Biochemist: The target is ATP-binding cassette sub-family A member 12 from Frankliniella fusca, possibly just one domain of it: MKKKSNKPPNMPSILLSSIQEFREFEDSLSNNENFSAMVFYISGYLCKDEEKSARKLLAKLLSNELASQFTYHGATGKRSFKDTHLGEVFESALLTSFKNDLSDAKDAAGKWFRNAPWGKPSDGASESKRASNKGFTEISQIC

The starting nanobody, numbered sequentially along its chain, is: EVQLVESGGGVVQPGGSLRLSCVASRITFRLAALAWYRQTPGNQRDWLATILFTGYTNYADSVKGRFTVSRDNAKNTVYLQMNSLRPEDTALYYCRDLSNQYWGQGTLVTVSS

Structure prediction before any mutation:
């Protein structure tokens, strides 16, 4: 019987780059202790902006190549991200900082997956710089 | 497809307490995120509290300190303990599976003298 753990996991691979790696990771997440540890771990990457947090998490979890095999909801014959254990981890982590139904995060995730085949950056850092150019002098390092 | 059944609603005097239950069945995925909402006539459903499978909780400012959400993962049940009830807490109360966007049928809470 595996013991419960609330310690951060020692994660050998953070970025998943193939469907085989994804399937193995999914199998490990069926264990509730691994699930809870992973939620705790990735919640450390959240920032104040819900949409940017969603994009930042996805960019940490999935390569563009792997992400291109998904949509958030499973449309167009692609895999559904939200209907996976990793999708549950993603939503649970966001809910540790955001109190709503995550409409903004889910919309941003949908766009992020649709853009994955084009290799575009999706961590949100570039958009924070552009928003800063509109009268803000602060660099948005947290996002 | 998950089914959610709320219970525990009823009539209670102002200042009273009530505990609601939400029992889940037909579970195909982990119930990672469950939430309580309420609805008064003519208004949209208002979020009250969220509880994660991990035990993490968040509350709307309007109920913080008076309502407590908890869960028993072994029973697939989430609870809403409501204290210091006021007439404006009168509403239909719903639980919701946030991951799969399923709603229960609701349980009525009436706070009146």
């Amino acid at each position: 019987m595996k013991k419960k753990s609330n310690k951060p996991p020692n994660m050998p691979s953070i970025l998943l780059s193939s469907i085989q790696e994804f399937r193995e990771f999914e199998d490990s997440l069926s264990n509730n202790e691994n699930f809870s540890a992973m939620v705790f771990y990735i919640s450390g990457y959240l920032c104040k902006d819900e949409e940017k947090s969603a994009r930042k998490l996805l960019a940490k979890l999935l390569s563009n190549e792997l992400a291109s095999q998904f949509t958030y909801h499973g449309a167009t014959g692609k895999r559904s991200f939200k209907d996976t254990h990793l999708g549950e981890v993603f939503e649970s982590a966001l809910l540790t900082s955001f109190k709503n139904d995550l409409s903004d995060a889910k919309d941003a995730a949908g766009k992020w997956f649709r853009n994955a085949p084009w290799g575009k950056p999706s961590d949100g850092a570039s958009e924070s710089k552009r928003a800063s150019n509109k009268g803000f002098t602060e660099i948005s390092q947290i996002c | 497809e998950v089914q959610l059944v709320e219970s525990g609603g009823g009539v209670v005097q102002p200042g009273g307490s009530l505990r609601l239950s939400c029992v889940a069945s037909r579970i195909t995925f982990r119930l990672a995120a469950l939430a309580w909402y309420r609805q008064t006539p003519g208004n949209q459903r208002d979020w009250l509290a969220t509880i994660l499978f991990t035990g993490y909780t968040n509350y709307a400012d309007s109920v913080k300190g008076r309502f407590t959400v908890s869960r028993d993962n072994a029973k697939n049940t989430v609870y809403l303990q409501m204290n210091s009830l006021r007439p404006e807490d009168t509403a239909l109360y719903y639980c919701r599976d946030l991951s799969n966007q399923y709603w229960g049928q609701g349980t009525l809470v009436t706070v009146s003298s």

Structural biologist: All structures and binding effects here are computed rather than measured.

Biochemist: I'm thinking about R30Q for the binder. Is it worth it?

Structural biologist: Probably not; binding is predicted to fall sharply. R30, in CDR1, forms a salt bridge with the target's E88, hydrogen bonds to its N32 and L29 backbone, and rests against its F35. With glutamine, no reliable pose emerges. It can still hydrogen bond, but presumably lacks the reach and positive charge needed to join these partners.

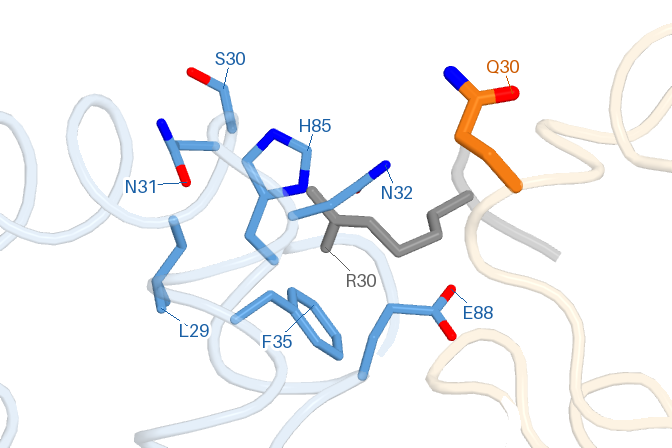
R30Q near the target's L29, N32, F35 and E88, with the old side chain gray, the new one orange and target residues blue. Throughout, dashed lines are the polar contacts of just the one model drawn; the discussion ignores those that don't recur across predictions.

Biochemist: Tell me what L52G does to affinity.

Structural biologist: It lowers predicted affinity a great deal. L52, in CDR2, sits against the target's helical S92 and L95. Glycine removes that nonpolar side chain, and the binder's placement becomes uncertain, which suggests the packing matters.

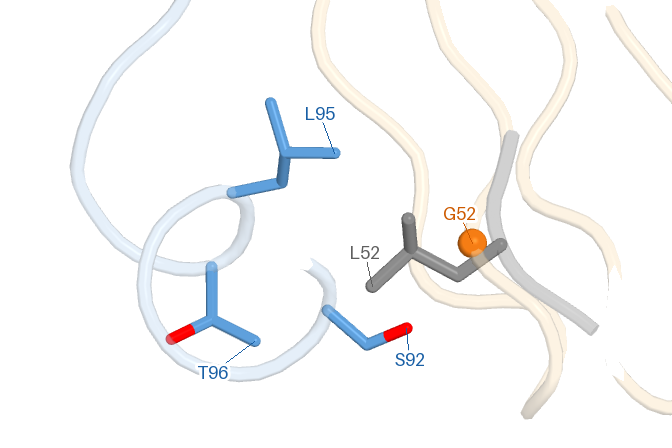
L52G, overlaid on the earlier design's pose, beside the target's S92, L95 and T96.

Biochemist: Where does the S99R variant stand relative to the baseline?

Structural biologist: Ahead in predicted binding, so it becomes the baseline. S99, in CDR3, hydrogen bonds to the target's E91. Arginine makes a salt bridge there, lies against E88 and hydrogen bonds with K82, through backbone atoms on both sides. Those gains seem to outweigh having K82's positive charge nearby. In CDR1, R30 gains contacts with the target's H85 and E88, while F29 loses touch with T84 and E88, and A32 with E88.

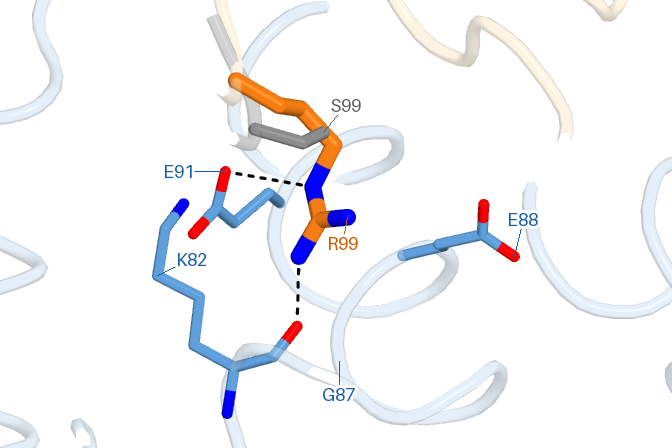
S99R with the target's K82, E88 and E91.

Biochemist: Predict the consequence of R30N for target engagement.

Structural biologist: Probably much weaker engagement. The baseline's R30 links the target's L29, N32, F35, H85 and E88, whereas the asparagine variant has no convincing pose. Like glutamine, asparagine is neutral, and it is shorter still, so polarity alone appears insufficient.

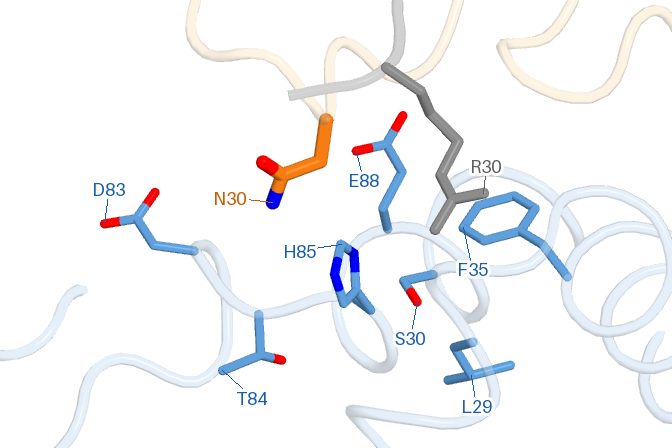
R30N among the target's L29, F35, H85 and E88.

Biochemist: What's the likely effect of F53V?

Structural biologist: Likely a large loss in binding. The ring of F53, in CDR2, lies against N32 and F35 on a target helix. With valine, the complex cannot be modelled with confidence. Valine is also hydrophobic, but probably too small to replace a broad aromatic face.

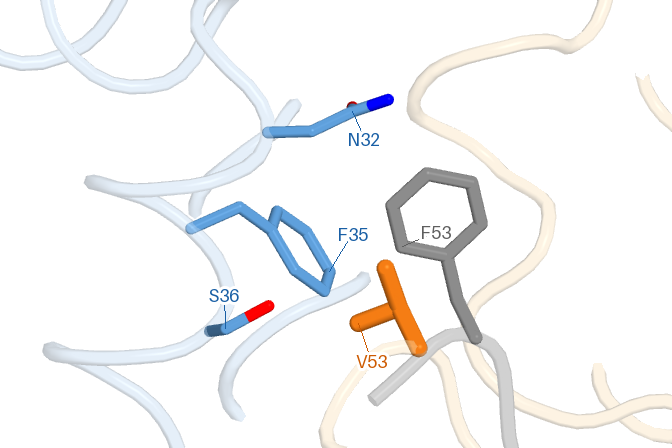
F53V next to the target's N32, F35 and S36.

Biochemist: Is T54D worth making?

Structural biologist: Probably not; a steep drop in binding is predicted. T54, also in CDR2, contacts the target's S36, V39 and F40, and aspartate leaves the pose unresolved. I infer that this largely nonpolar patch cannot repay the cost of stripping water from such a polar group.

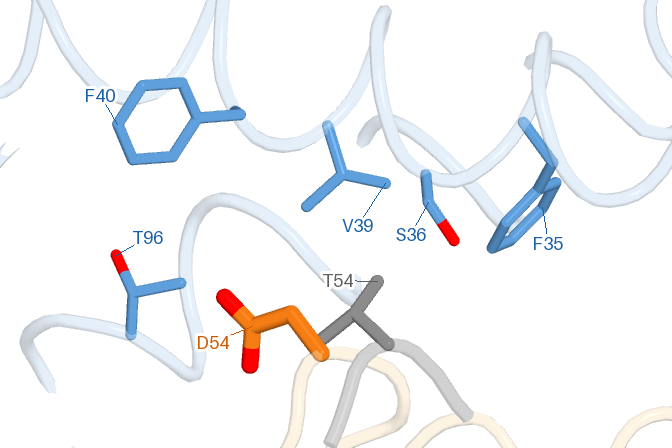
T54D by the target's S36, V39 and F40.

Biochemist: Tell me how R99L affects affinity.

Structural biologist: It lowers it greatly in the prediction. Leucine still finds a place, against the target's E91 and L95, but arginine's salt bridge to E91, hydrogen bonds with K82 and contact with E88 are gone. Nonpolar packing seems a poor substitute beside these acidic residues.

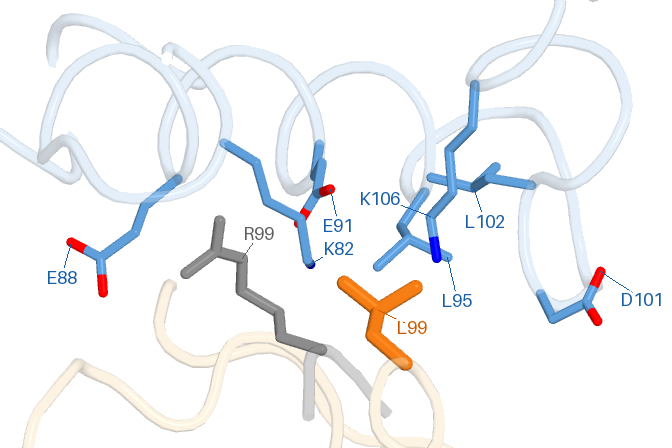
R99L with the target's K82, E88, E91 and L95.

Biochemist: How does L52Q compare with the baseline?

Structural biologist: It falls far behind in predicted binding. Leucine's fit against the target's S92 and L95 gives way to an uncertain pose. Glutamine keeps substantial bulk but adds a polar amide. Taken with glycine, that suggests the position needs both volume and hydrophobic character.

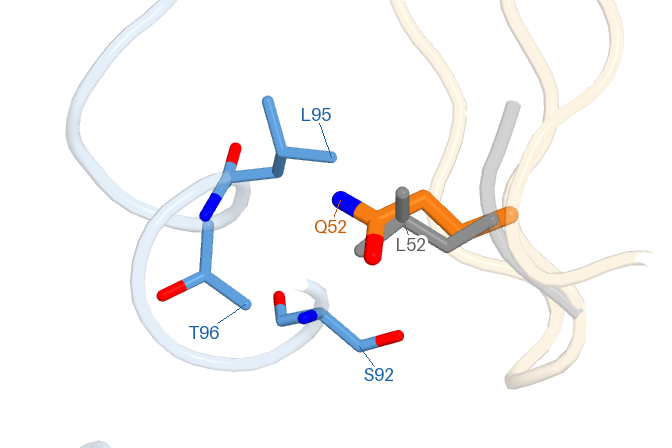
L52Q beside the target's S92, L95 and T96.

Biochemist: What do you predict for engagement with N58R?

Structural biologist: Probably stronger engagement, and it joins S99R in the baseline. N58, in CDR2, has no consistent target contact at this stage, and arginine only grazes the target's L95 and F98. Elsewhere, the binder's F29 regains contact with the target's E88, and its framework Y37 gains a hydrogen bond to the target's N100. Arginine's own contacts hardly explain the gain, so the effect may be indirect.

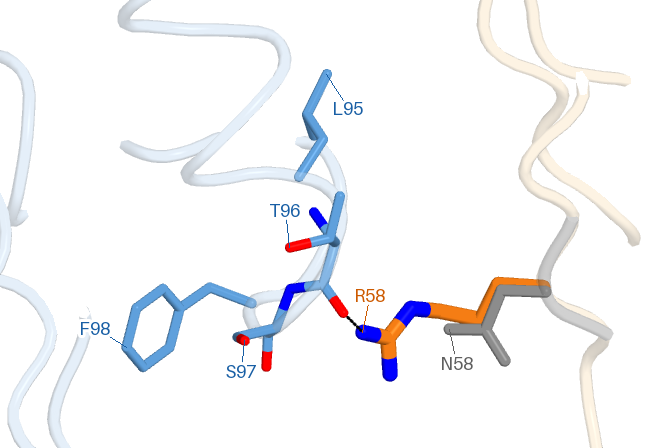
N58R near the target's L95, T96, S97 and F98.

Biochemist: What is T54N likely to do?

Structural biologist: It likely weakens binding a great deal. Threonine nestles against the target's S36 and V39, while asparagine yields no dependable pose. Since asparagine is neutral, aspartate's charge cannot be the whole story. Both put a strongly polar end by V39 and give up threonine's methyl group, which may be the shared problem.

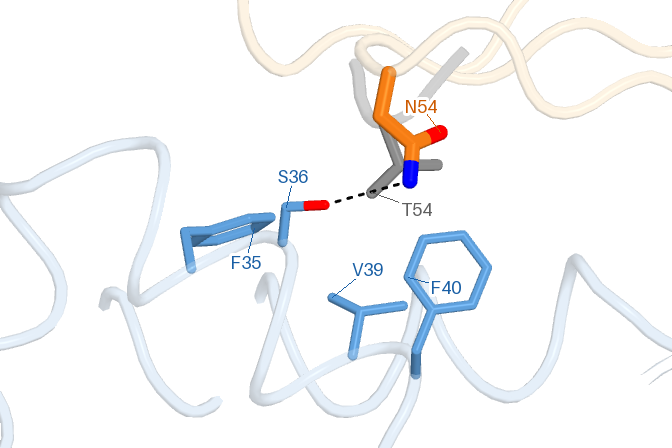
T54N by the target's F35, S36, V39 and F40.

Biochemist: I'm considering R99S. Is it worth it?

Structural biologist: Probably not; binding is predicted to fall a long way. This restores the original serine while keeping N58R. Without arginine's salt bridge to the target's E91 and its contacts with K82 and E88, the binder has no well-defined placement. R58 apparently cannot compensate for their loss.

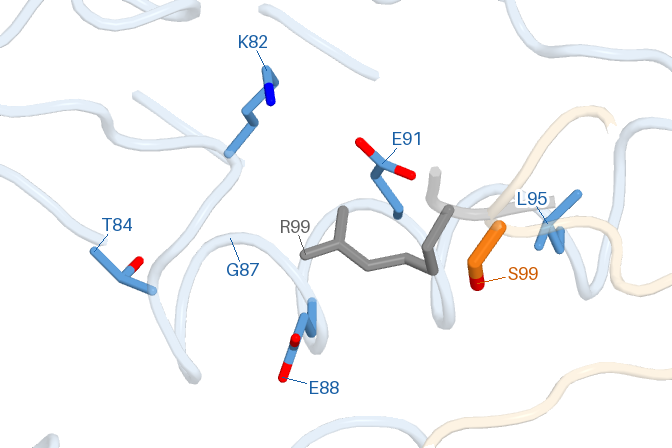
R99S with the target's K82, E88 and E91.

Biochemist: Tell me what happens to affinity with F53P.

Structural biologist: Predicted affinity drops sharply. The aromatic contact with the target's N32 and F35 is removed, and no trustworthy pose remains. Proline may also distort CDR2, but valine fares poorly too, so losing the large, flat ring is the simpler explanation.

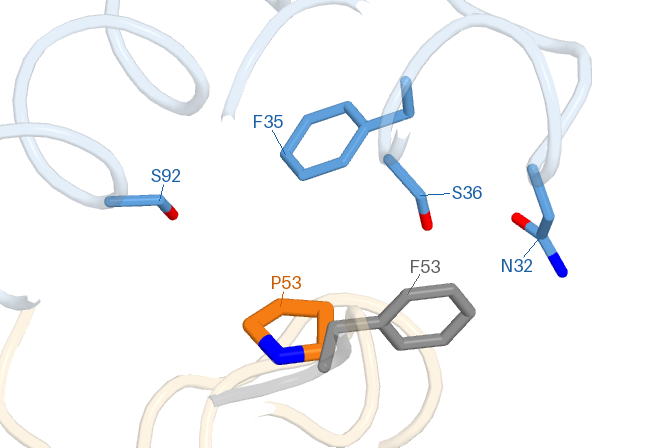
F53P next to the target's N32, F35 and S36.

Biochemist: Where does R30M stand against the baseline?

Structural biologist: Far behind in predicted binding, with the pose in doubt. Methionine is long and flexible, so it might mimic arginine's packing against the target's F35 and E88. It cannot supply the salt bridge to E88 or the hydrogen bonds to N32 and the L29 backbone. Together with glutamine and asparagine, it points to a need for arginine's charged, hydrogen-bonding tip.

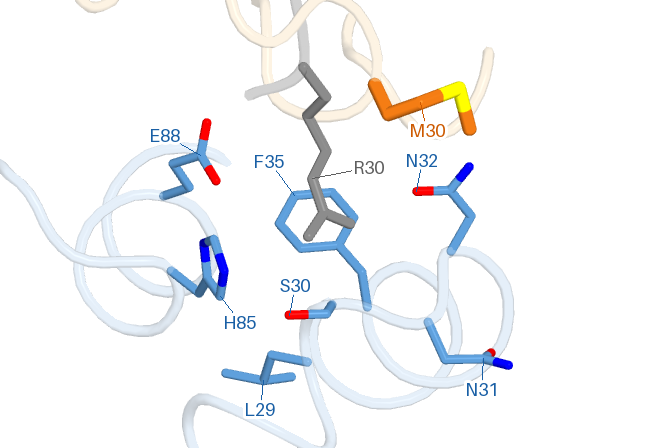
R30M, overlaid on the earlier design's pose, among the target's L29, N32, F35 and E88.

Biochemist: Predict how T54M affects engagement.

Structural biologist: Probably no real change, so the baseline keeps threonine. Methionine retains the contacts with the target's S36 and V39 and extends to F40. There appears to be room for a longer side chain, which supports polarity, rather than size, as the trouble with aspartate and asparagine. The added contact brings no clear predicted benefit, though.

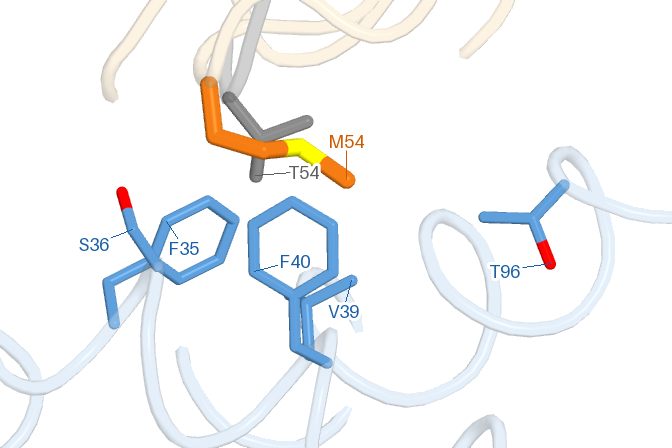
T54M by the target's S36, V39 and F40.

Biochemist: And the likely effect of L98I?

Structural biologist: Likely little change in binding, and leucine stays. L98, in CDR3, touches the target's L95 and N100, while isoleucine touches only N100. The two are alike in size and hydrophobicity, and this particular contact with L95 seems dispensable.

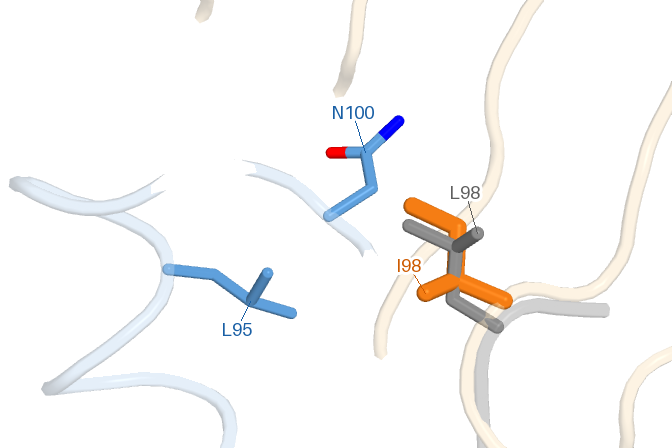
L98I beside the target's L95 and N100.

Biochemist: Which design comes out best overall?

Structural biologist: N58R+S99R, which has a confidently modelled interface and is predicted to bind far better than the starting nanobody. Its sequence is: EVQLVESGGGVVQPGGSLRLSCVASRITFRLAALAWYRQTPGNQRDWLATILFTGYTRYADSVKGRFTVSRDNAKNTVYLQMNSLRPEDTALYYCRDLRNQYWGQGTLVTVSS

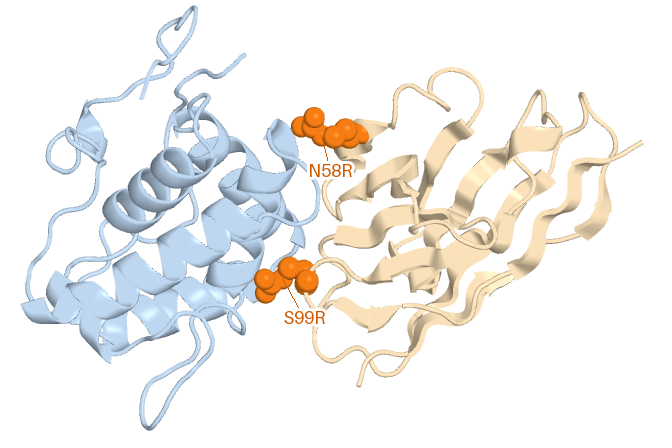
The whole final complex, with the target pale blue, the binder pale orange and the changed side chains, N58R+S99R, as orange spheres.

Biochemist: So what does this target want from a binder?

Structural biologist: The predictions favor arginines facing its acidic helix, with nonpolar packing alongside. The binder's R30 pairs with the target's E88 and hydrogen bonds to N32 and the L29 backbone, while its R99 pairs with E91 and hydrogen bonds with K82. Every neutral replacement tried for either arginine is strongly disfavored.

In CDR2, they favor leucine at 52 against the target's L95, an aromatic ring at 53 against N32 and F35, and threonine or methionine at 54 against S36 and V39. Arginine is preferred to asparagine at 58, for unclear reasons, and 98 accepts leucine or isoleucine. The binder's Y56 also contacts the target's T96, and its Y37, W47 and T50 meet N100, though no variant tests these.

For predicted binding, avoid removing the charge at 30 or 99, shrinking the side chain at 52 or 53, and putting strongly polar groups at 52 or 54.